Nanobody variants against a DSBA-like thioredoxin domain-containing protein

The target is a DSBA-like thioredoxin domain-containing protein from Aerococcaceae: MNQYRIEYRHNGIASYLELYLFVNPLGQSCYISEKEILKLPHLITSKIDFHILPLLNQNLIQDYMRRHQMDASNLQLRNQVYRAVYQAAIAYKAACIQGKKIGRLFLLRIQELAKSDIFTLDEDHFISIAKDLQCDVETFMSDYRSDFVRQLFIKDQRIAQELQVTQSPSLVIFEFNHHEGRVLTNRPITCKQALEEIDSIVEENIIHHQKRQSKRLLKLVKNKPVQK

The starting nanobody, numbered sequentially along its chain, is: DVQLVESGGGLVQAGGSLRLSCAASGFTFSDSGMYWGRQAPGKGREWVSDIFFDGSDTSYASSVKGRFTISRDNAKNTLYLQMNNLKPEDTALYYCVKRQSGSSGRGYFVWGQGTQVTVSS

The predicted pose of the binder on its target:
């Protein structure tokens, strides 16, 4: 079914968008945000390069525990939550190696299971999801246990640090003709909010272009000789 | 200081080929996704292609798919664009591009100086 689609342009060229969505792989507001943001490619004809990256830090763990009425001062429980998030993140990254679409579906399946009890999520669950998604399961498990995937996860954390992202969900939006990125931190982040932000970015590009044209015109008027 | 220096442009007849190179420095090249962009006079900046930090995933604009190939050599800190079956509409200034994070969490694209590609009919 064809839907109304938005084409963003600047000076006759279709826009290129790059989106980074930082998520707790066990988080329900992140689950909702992922489903919302994945609607964008169906609504926009411009190229969207969409990255969903796992986030893991002490702020994320504390926020998760608070939202689930867990005692964040209980170090053993805190470590259990950390390990659960970490293992889910690693499983997600391993699935991504087999494709972005596979990775996205894998992440959503983990989050559906996390509605119940995150402490029972294990390798058998990850294998079951991988089978359902028709992954090469042997390769998935080898990647899951590899140092390579751990390094990919570490790189994701470095990207979050460079972009000063400390909470999930966070959406960072870049547009090729815009000089700076934008950050949304709503819980959840909705497709409407993302579209409004992209609209704002494109509008600013137009205003910036018009401002340069107005400055050029003002220069021409000021330099026009005064006739006698 | 991030430096992106493109080379390999020139004048070529329609149907011809060119290979663009980008020498990168001032950042850890192997940690960064890279892009080729282009701009014709009076037009906006156009995304052409991108490549993951390790070379494992590539994407292309529909206008160049099947004709252009992006690649990278992380040992040499160099990004490449092989352009085959060039058309007059490919005429543009071609830029090596990377995304850069800002101090306030505002990121931006860093563009090189560009290398001119002119395709004659």
């Amino acid at each position: 079914m064809n839907q109304y689609r938005i084409e963003y342009r600047h000076n006759g060229i279709a826009s290129y968008l790059e989106l980074y969505l930082f998520v707790n792989p066990l988080g329900q507001s992140c689950y909702i945000s992922e489903k919302e943001i994945l609607k964008l490619p169906h609504l926009i004809t411009s190229k969207i390069d969409f990255h969903i990256l796992p986030l893991l830090n002490q702020n994320l763990i504390q926020d998760y525990m608070r939202r689930h009425q867990m005692d964040a001062s209980n170090l053993q429980l805190r470590n259990q939550v950390y390990r659960a998030v970490y293992q889910a993140a690693i499983a997600y990254k391993a699935a991504c190696i087999q494709g972005k679409k596979i990775g996205r579906l894998f992440l959503l399946r983990i989050q559906e299971l996390a509605k119940s009890d995150i402490f029972t999520l294990d390798e058998d669950h990850f294998i079951s999801i991988a089978k359902d998604l028709q992954c090469d399961v042997e390769t998935f498990m080898s990647d899951y246990r590899s140092d390579f995937v751990r390094q990919l996860f570490i790189k994701d954390q470095r990207i979050a640090q460079e972009l000063q992202v400390t909470q999930s969900p966070s959406l960072v939006i870049f547009e090729f003709n815009h000089h700076e990125g934008r950050v949304l931190t709503n819980r959840p982040i909705t497709c409407k909010q993302a579209l409004e932000e992209i609209d704002s970015i494109v509008e600013e590009n137009i205003i910036h272009h018009q401002k340069r044209q107005s400055k050029r015109l003002l220069k021409l008027v000021k330099n026009k000789p005064v006739q006698k | 200081d991030v430096q992106l220096v493109e080379s390999g442009g020139g004048l070529v007849q329609a149907g011809g080929s060119l290979r663009l190179s980008c020498a990168a420095s001032g950042f850890t090249f192997s940690d960064s996704g890279m892009y080729w962009g282009r701009q014709a006079p009076g037009k906006g900046r156009e995304w052409v292609s991108d490549i993951f930090f390790d070379g494992s995933d590539t994407s292309y604009a529909s206008s160049v798919k099947g004709r252009f190939t992006i690649s990278r050599d992380n040992a040499k800190n160099t990004l490449y664009l092989q352009m085959n079956n060039l058309k007059p509409e490919d005429t543009a200034l071609y830029y090596c591009v990377k995304r850069q994070s800002g101090s306030s969490g505002r990121g931006y694209f860093v563009w090189g100086q560009g290398t001119q590609v002119t395709v004659s009919s």

All structures and binding outcomes here are computed predictions, not measurements.

What does Arg99Leu/Gly107Leu do to the nanobody's CDR3? Arg99 forms a salt bridge with target Glu18, hydrogen-bonds to Tyr20 and lies against Phe174, while Gly107 pairs backbones with target Gly181. The candidate is predicted to be severely damaging, and no reliable binding pose emerges. Lost charge pairing or crowding at the glycine site could be responsible.

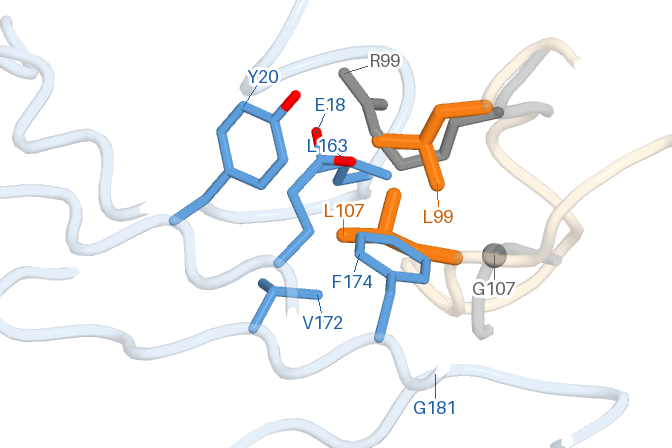
Arg99Leu/Gly107Leu is overlaid on the earlier pose, with old side chains gray, new ones orange and target residues, including Glu18, Tyr20 and Gly181, blue. Throughout, dashed lines are the polar contacts of just the one model drawn; the text counts only contacts that most of the models share.

How does Phe53Asp/Phe109Leu fare? Phe53 in CDR2 rests on target Leu152 and Lys155, and Phe109 in CDR3 on target Phe174 and Phe176. The calculation strongly disfavors the pair and cannot place the nanobody with confidence, perhaps because two aromatic contacts go at once.

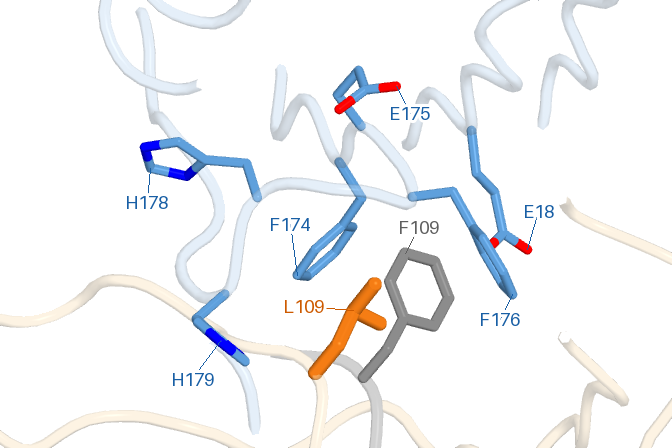
Phe109Leu is shown beside target Phe174 and Phe176.

What about Asp31Tyr in CDR1? The aspartate makes a salt bridge with target Arg158 and a backbone hydrogen bond to Lys155. This replacement is predicted to be damaging. The pose becomes uncertain, and a small acid plausibly suits these basic neighbors better than a bulky ring.

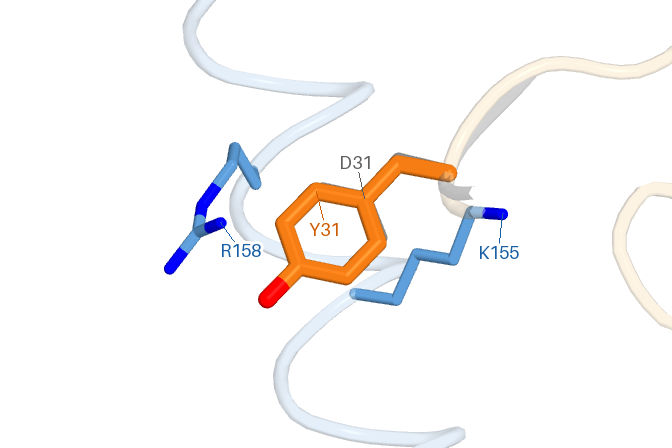
Asp31Tyr is overlaid on the earlier pose near target Lys155 and Arg158.

What follows from Asp50Tyr in CDR2? Asp50 hydrogen-bonds to target Tyr16 and sits close to target Asp49. The calculation favors this candidate, which becomes the working design. Tyr50 brushes target Tyr16, Glu18, Tyr20, Asp49 and His51, and nanobody Ser59 gains a hydrogen bond to Asp49. Relief of repulsion between two acids is the likely benefit.

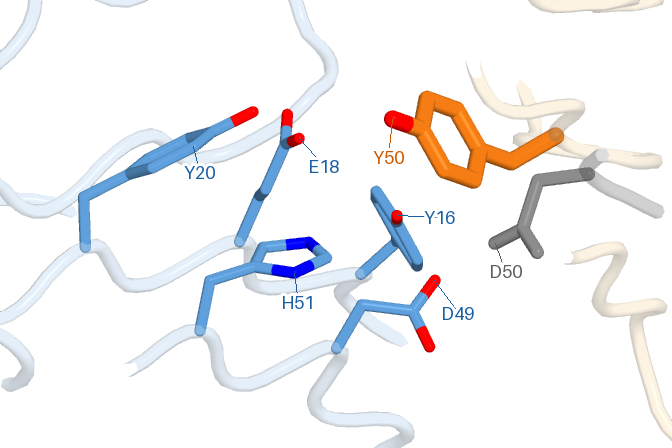
Asp50Tyr is shown among target Tyr16, Asp49 and His51.

Where does Tyr35Phe/Phe53Gln lead? Tyr35 in CDR1 nestles against target Tyr16, Glu18 and Phe176 and hydrogen-bonds to Glu18, while Phe53 leans on target Lys155. The pair is predicted to be highly damaging. With no dependable pose to inspect, both the missing hydroxyl at 35 and the missing ring at 53 are suspects.

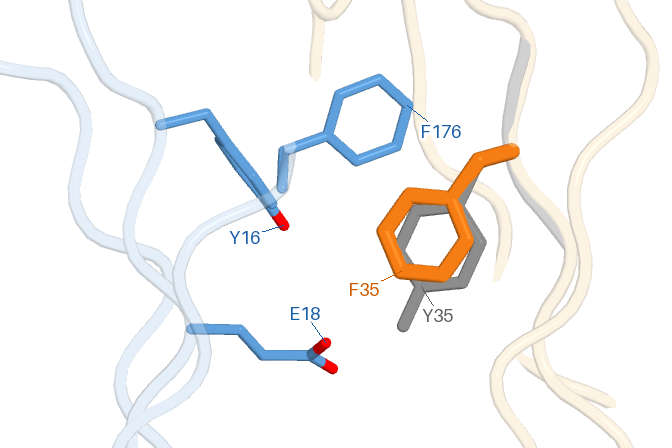
Tyr35Phe is overlaid on the earlier pose beside target Tyr16, Glu18 and Phe176.

How does CDR3 respond to Gly105Ala/Arg106Gly? Both original residues hydrogen-bond to target Gln164, and Arg106 also contacts Glu180, Gly181 and Val183. The candidate is predicted to be tolerated, with no clear gain, and is not kept. Ala105 grazes the target, Gly106 pairs backbones with target Leu163, and nanobody Ser101 loses a hydrogen bond to target Glu162. The loop seems able to trade one set of contacts for another.

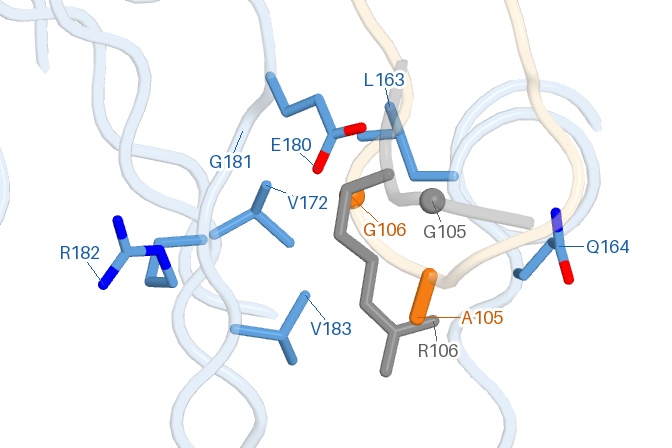
Gly105Ala/Arg106Gly is shown near target Leu163, Gln164, Gly181 and Val183.

What comes of Gly33Pro/Phe53Trp? Gly33 in CDR1 has no consistent partner, and Phe53 lies along target Lys155. This pair is predicted to be advantageous and joins the working design. Pro33 lightly meets target Glu18 and Tyr20, and Trp53 covers both Leu152 and Lys155. Nanobody Tyr50 gains packing against target Glu18 and a hydrogen bond to His51, while Arg106 reaches target Phe174. A stiffer loop, a broader ring or both may help.

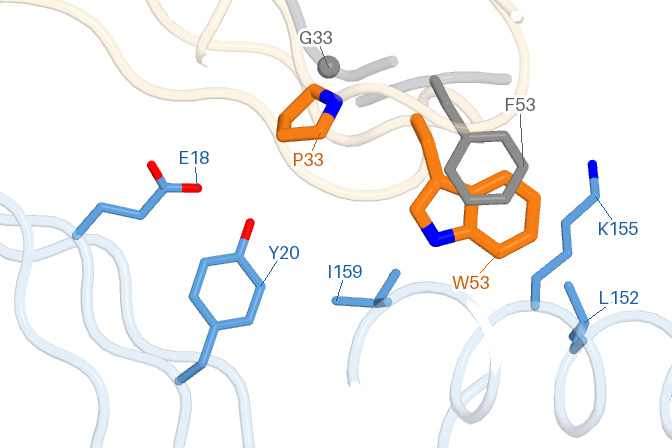
Gly33Pro/Phe53Trp is shown with target Glu18, Tyr20, Leu152 and Lys155.

And Phe52Arg/Trp53Tyr in CDR2? Phe52 sits against target His51, and Trp53 against Leu152 and Lys155. The calculation strongly favors the candidate, and both replacements carry forward. Tyr53 stays on Lys155, to which nanobody Asp31 regains a backbone hydrogen bond. Yet Arg52 lies near the like-charged target Lys93, and Tyr50 loses its hydrogen bonds to target Glu18 and His51. These contacts do not readily explain so large a gain.

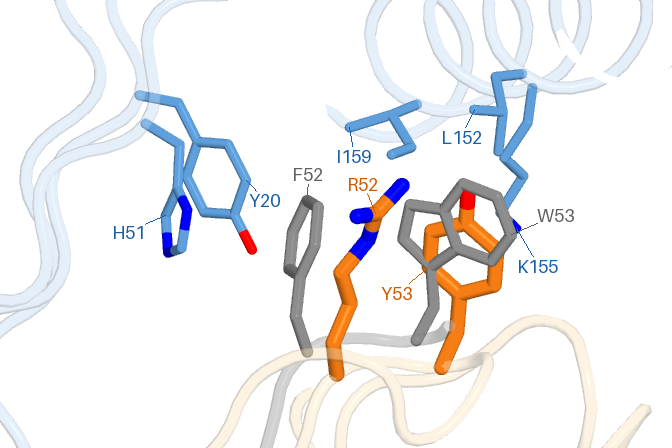
Phe52Arg/Trp53Tyr is shown with target His51, Leu152 and Lys155.

What happens with Tyr53Met/Arg99Ser? Tyr53 contacts target Lys155, and Arg99 still engages Glu18, Tyr20 and Phe174. The predicted damage is severe, leaving no trustworthy pose. Serine cannot reproduce the salt bridge, a plausible cause, though losing the ring at 53 may also matter.

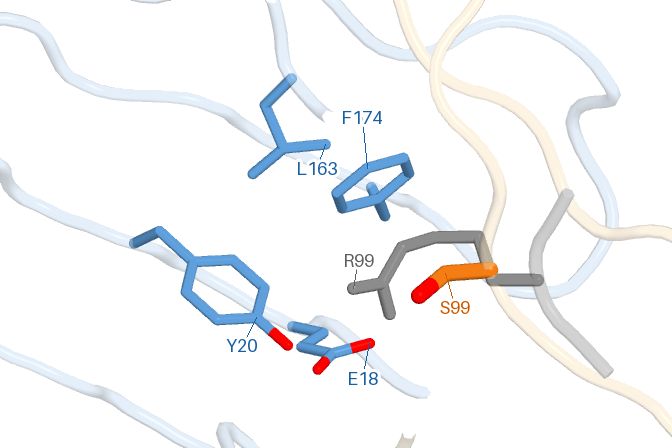
Arg99Ser is shown beside target Glu18, Tyr20 and Phe174.

How does Tyr50Asp/Ser104Asn compare? Tyr50 now rests on target His51, while Ser104 in CDR3 has no lasting contact. The candidate is heavily disfavored by the calculation. Asn104 only skims target Gln164. Asp50 again bonds to target Tyr16 and approaches Asp49, which loses its hydrogen bond from nanobody Ser59. Renewed repulsion would fit the earlier result for Asp50Tyr alone.

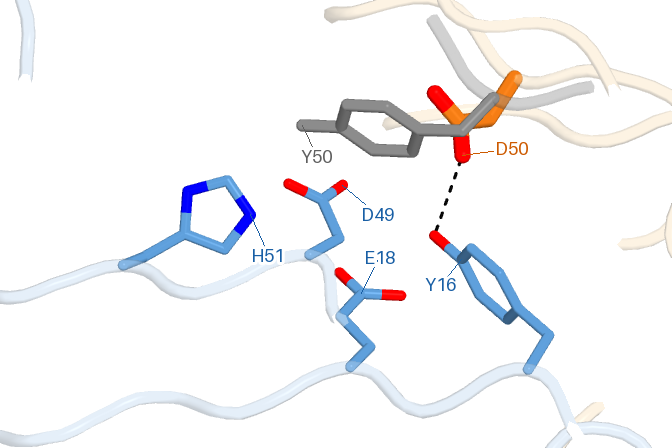
Tyr50Asp is shown among target Tyr16, Asp49 and His51.

What is the effect of Ser59Gln/Phe109Leu? Ser59 in CDR2 hydrogen-bonds to target Asp49, and Phe109 spans target Phe174 and Phe176. The pair is predicted to be very damaging. Gln59 bonds to target Lys47 instead, Leu109 keeps only Phe176, and several contacts elsewhere disappear. Thinner coverage of the aromatic patch may contribute, as may the change of polar partner.

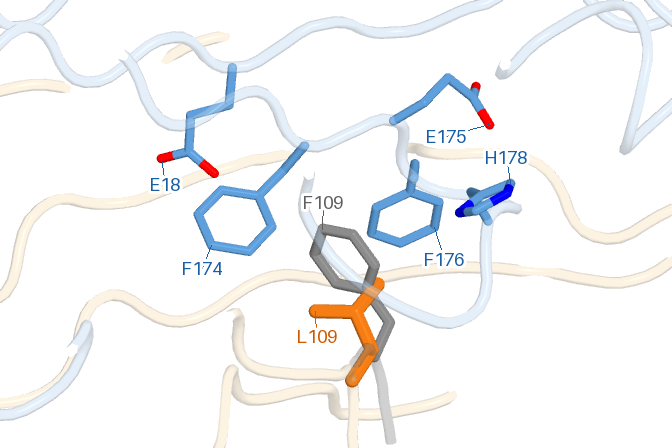
Phe109Leu is shown against target Phe174 and Phe176.

What does Tyr35Leu/Ser101Tyr bring? Tyr35 touches target Tyr16, Glu18 and Phe176, whereas Ser101 in CDR3 just reaches target Glu162. The calculation strongly disfavors this candidate. Tyr101 settles against target Glu162 and Leu163, and Leu35 retains Tyr16 and Phe176 but loses Glu18. Hydrophobic contact alone may not be enough at position 35.

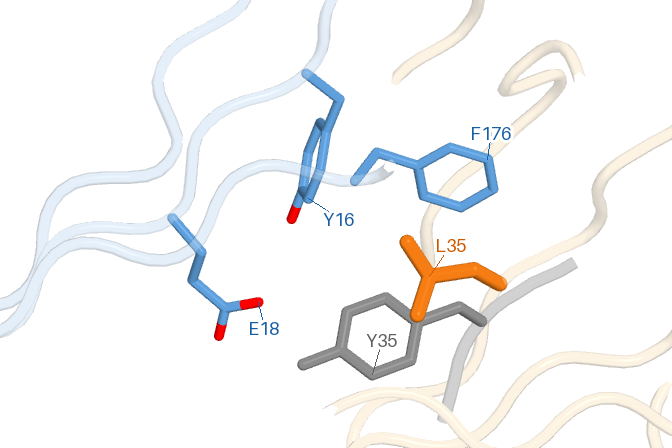
Tyr35Leu is shown with target Tyr16, Glu18 and Phe176.

How about Arg99Leu/Phe109Ile? Arg99 bonds to target Glu18 and Tyr20, and Phe109 lies on Phe174 and Phe176. These replacements are predicted to be severely damaging, and no convincing pose is found. Aliphatic side chains probably cannot supply the charge pairing and ring contacts this surface invites.

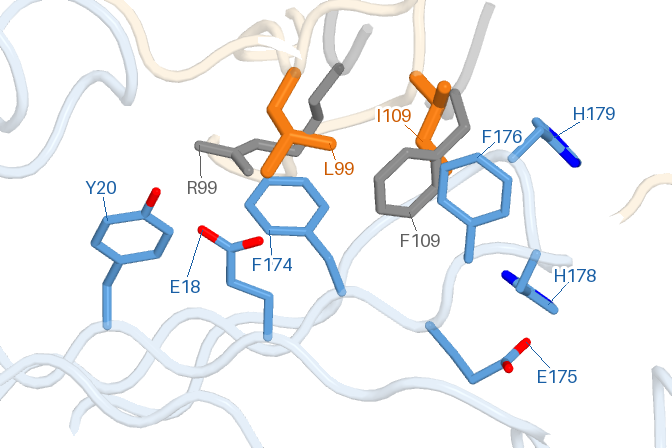
Arg99Leu/Phe109Ile is shown near target Glu18, Tyr20, Phe174 and Phe176.

What does Ser101Tyr do alone, given the serine's faint contact with target Glu162? It is disfavored by the calculation. Tyr101 again meets Glu162 and Leu163, but nanobody Arg106 loses its hold on target Gln164, Val172 and Phe174, so the ring may displace the loop. The setback is smaller than with Tyr35Leu/Ser101Tyr, suggesting that Tyr35Leu carries its own cost.

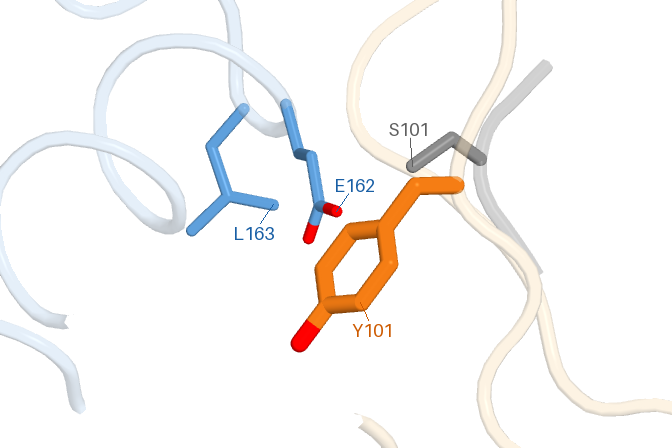
Ser101Tyr is shown beside target Glu162 and Leu163.

The best design overall, strongly favored over the start by the calculation, carries Gly33Pro/Asp50Tyr/Phe52Arg/Phe53Tyr: DVQLVESGGGLVQAGGSLRLSCAASGFTFSDSPMYWGRQAPGKGREWVSYIRYDGSDTSYASSVKGRFTISRDNAKNTLYLQMNNLKPEDTALYYCVKRQSGSSGRGYFVWGQGTQVTVSS

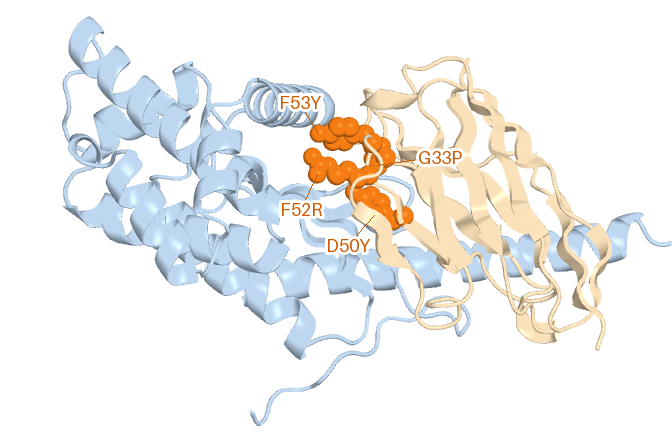
The whole final complex is shown with the target pale blue, the nanobody pale orange and side chains that differ from the start as orange spheres.

The predictions favor a binder that meets target Glu18 with both a positive charge, Arg99, and an aromatic hydrogen-bond donor, Tyr35. They also favor covering the target's Tyr16, Phe174 and Phe176 with rings, supplied by nanobody Tyr35, Trp47, Phe109 and Trp111. Near target Lys155, the preferred designs keep Asp31 and an aromatic residue at 53, and near target Asp49 they have neutral Tyr50 and Ser59. Pro33 and Arg52 belong to favored pairs, though, as with most replacements here, their separate effects are unknown.

The predictions argue against an acid at nanobody position 50, tyrosine at 31 or 101, and combinations that remove Arg99 or the rings at 35, 53 and 109. Positions 105 and 106 appear more forgiving.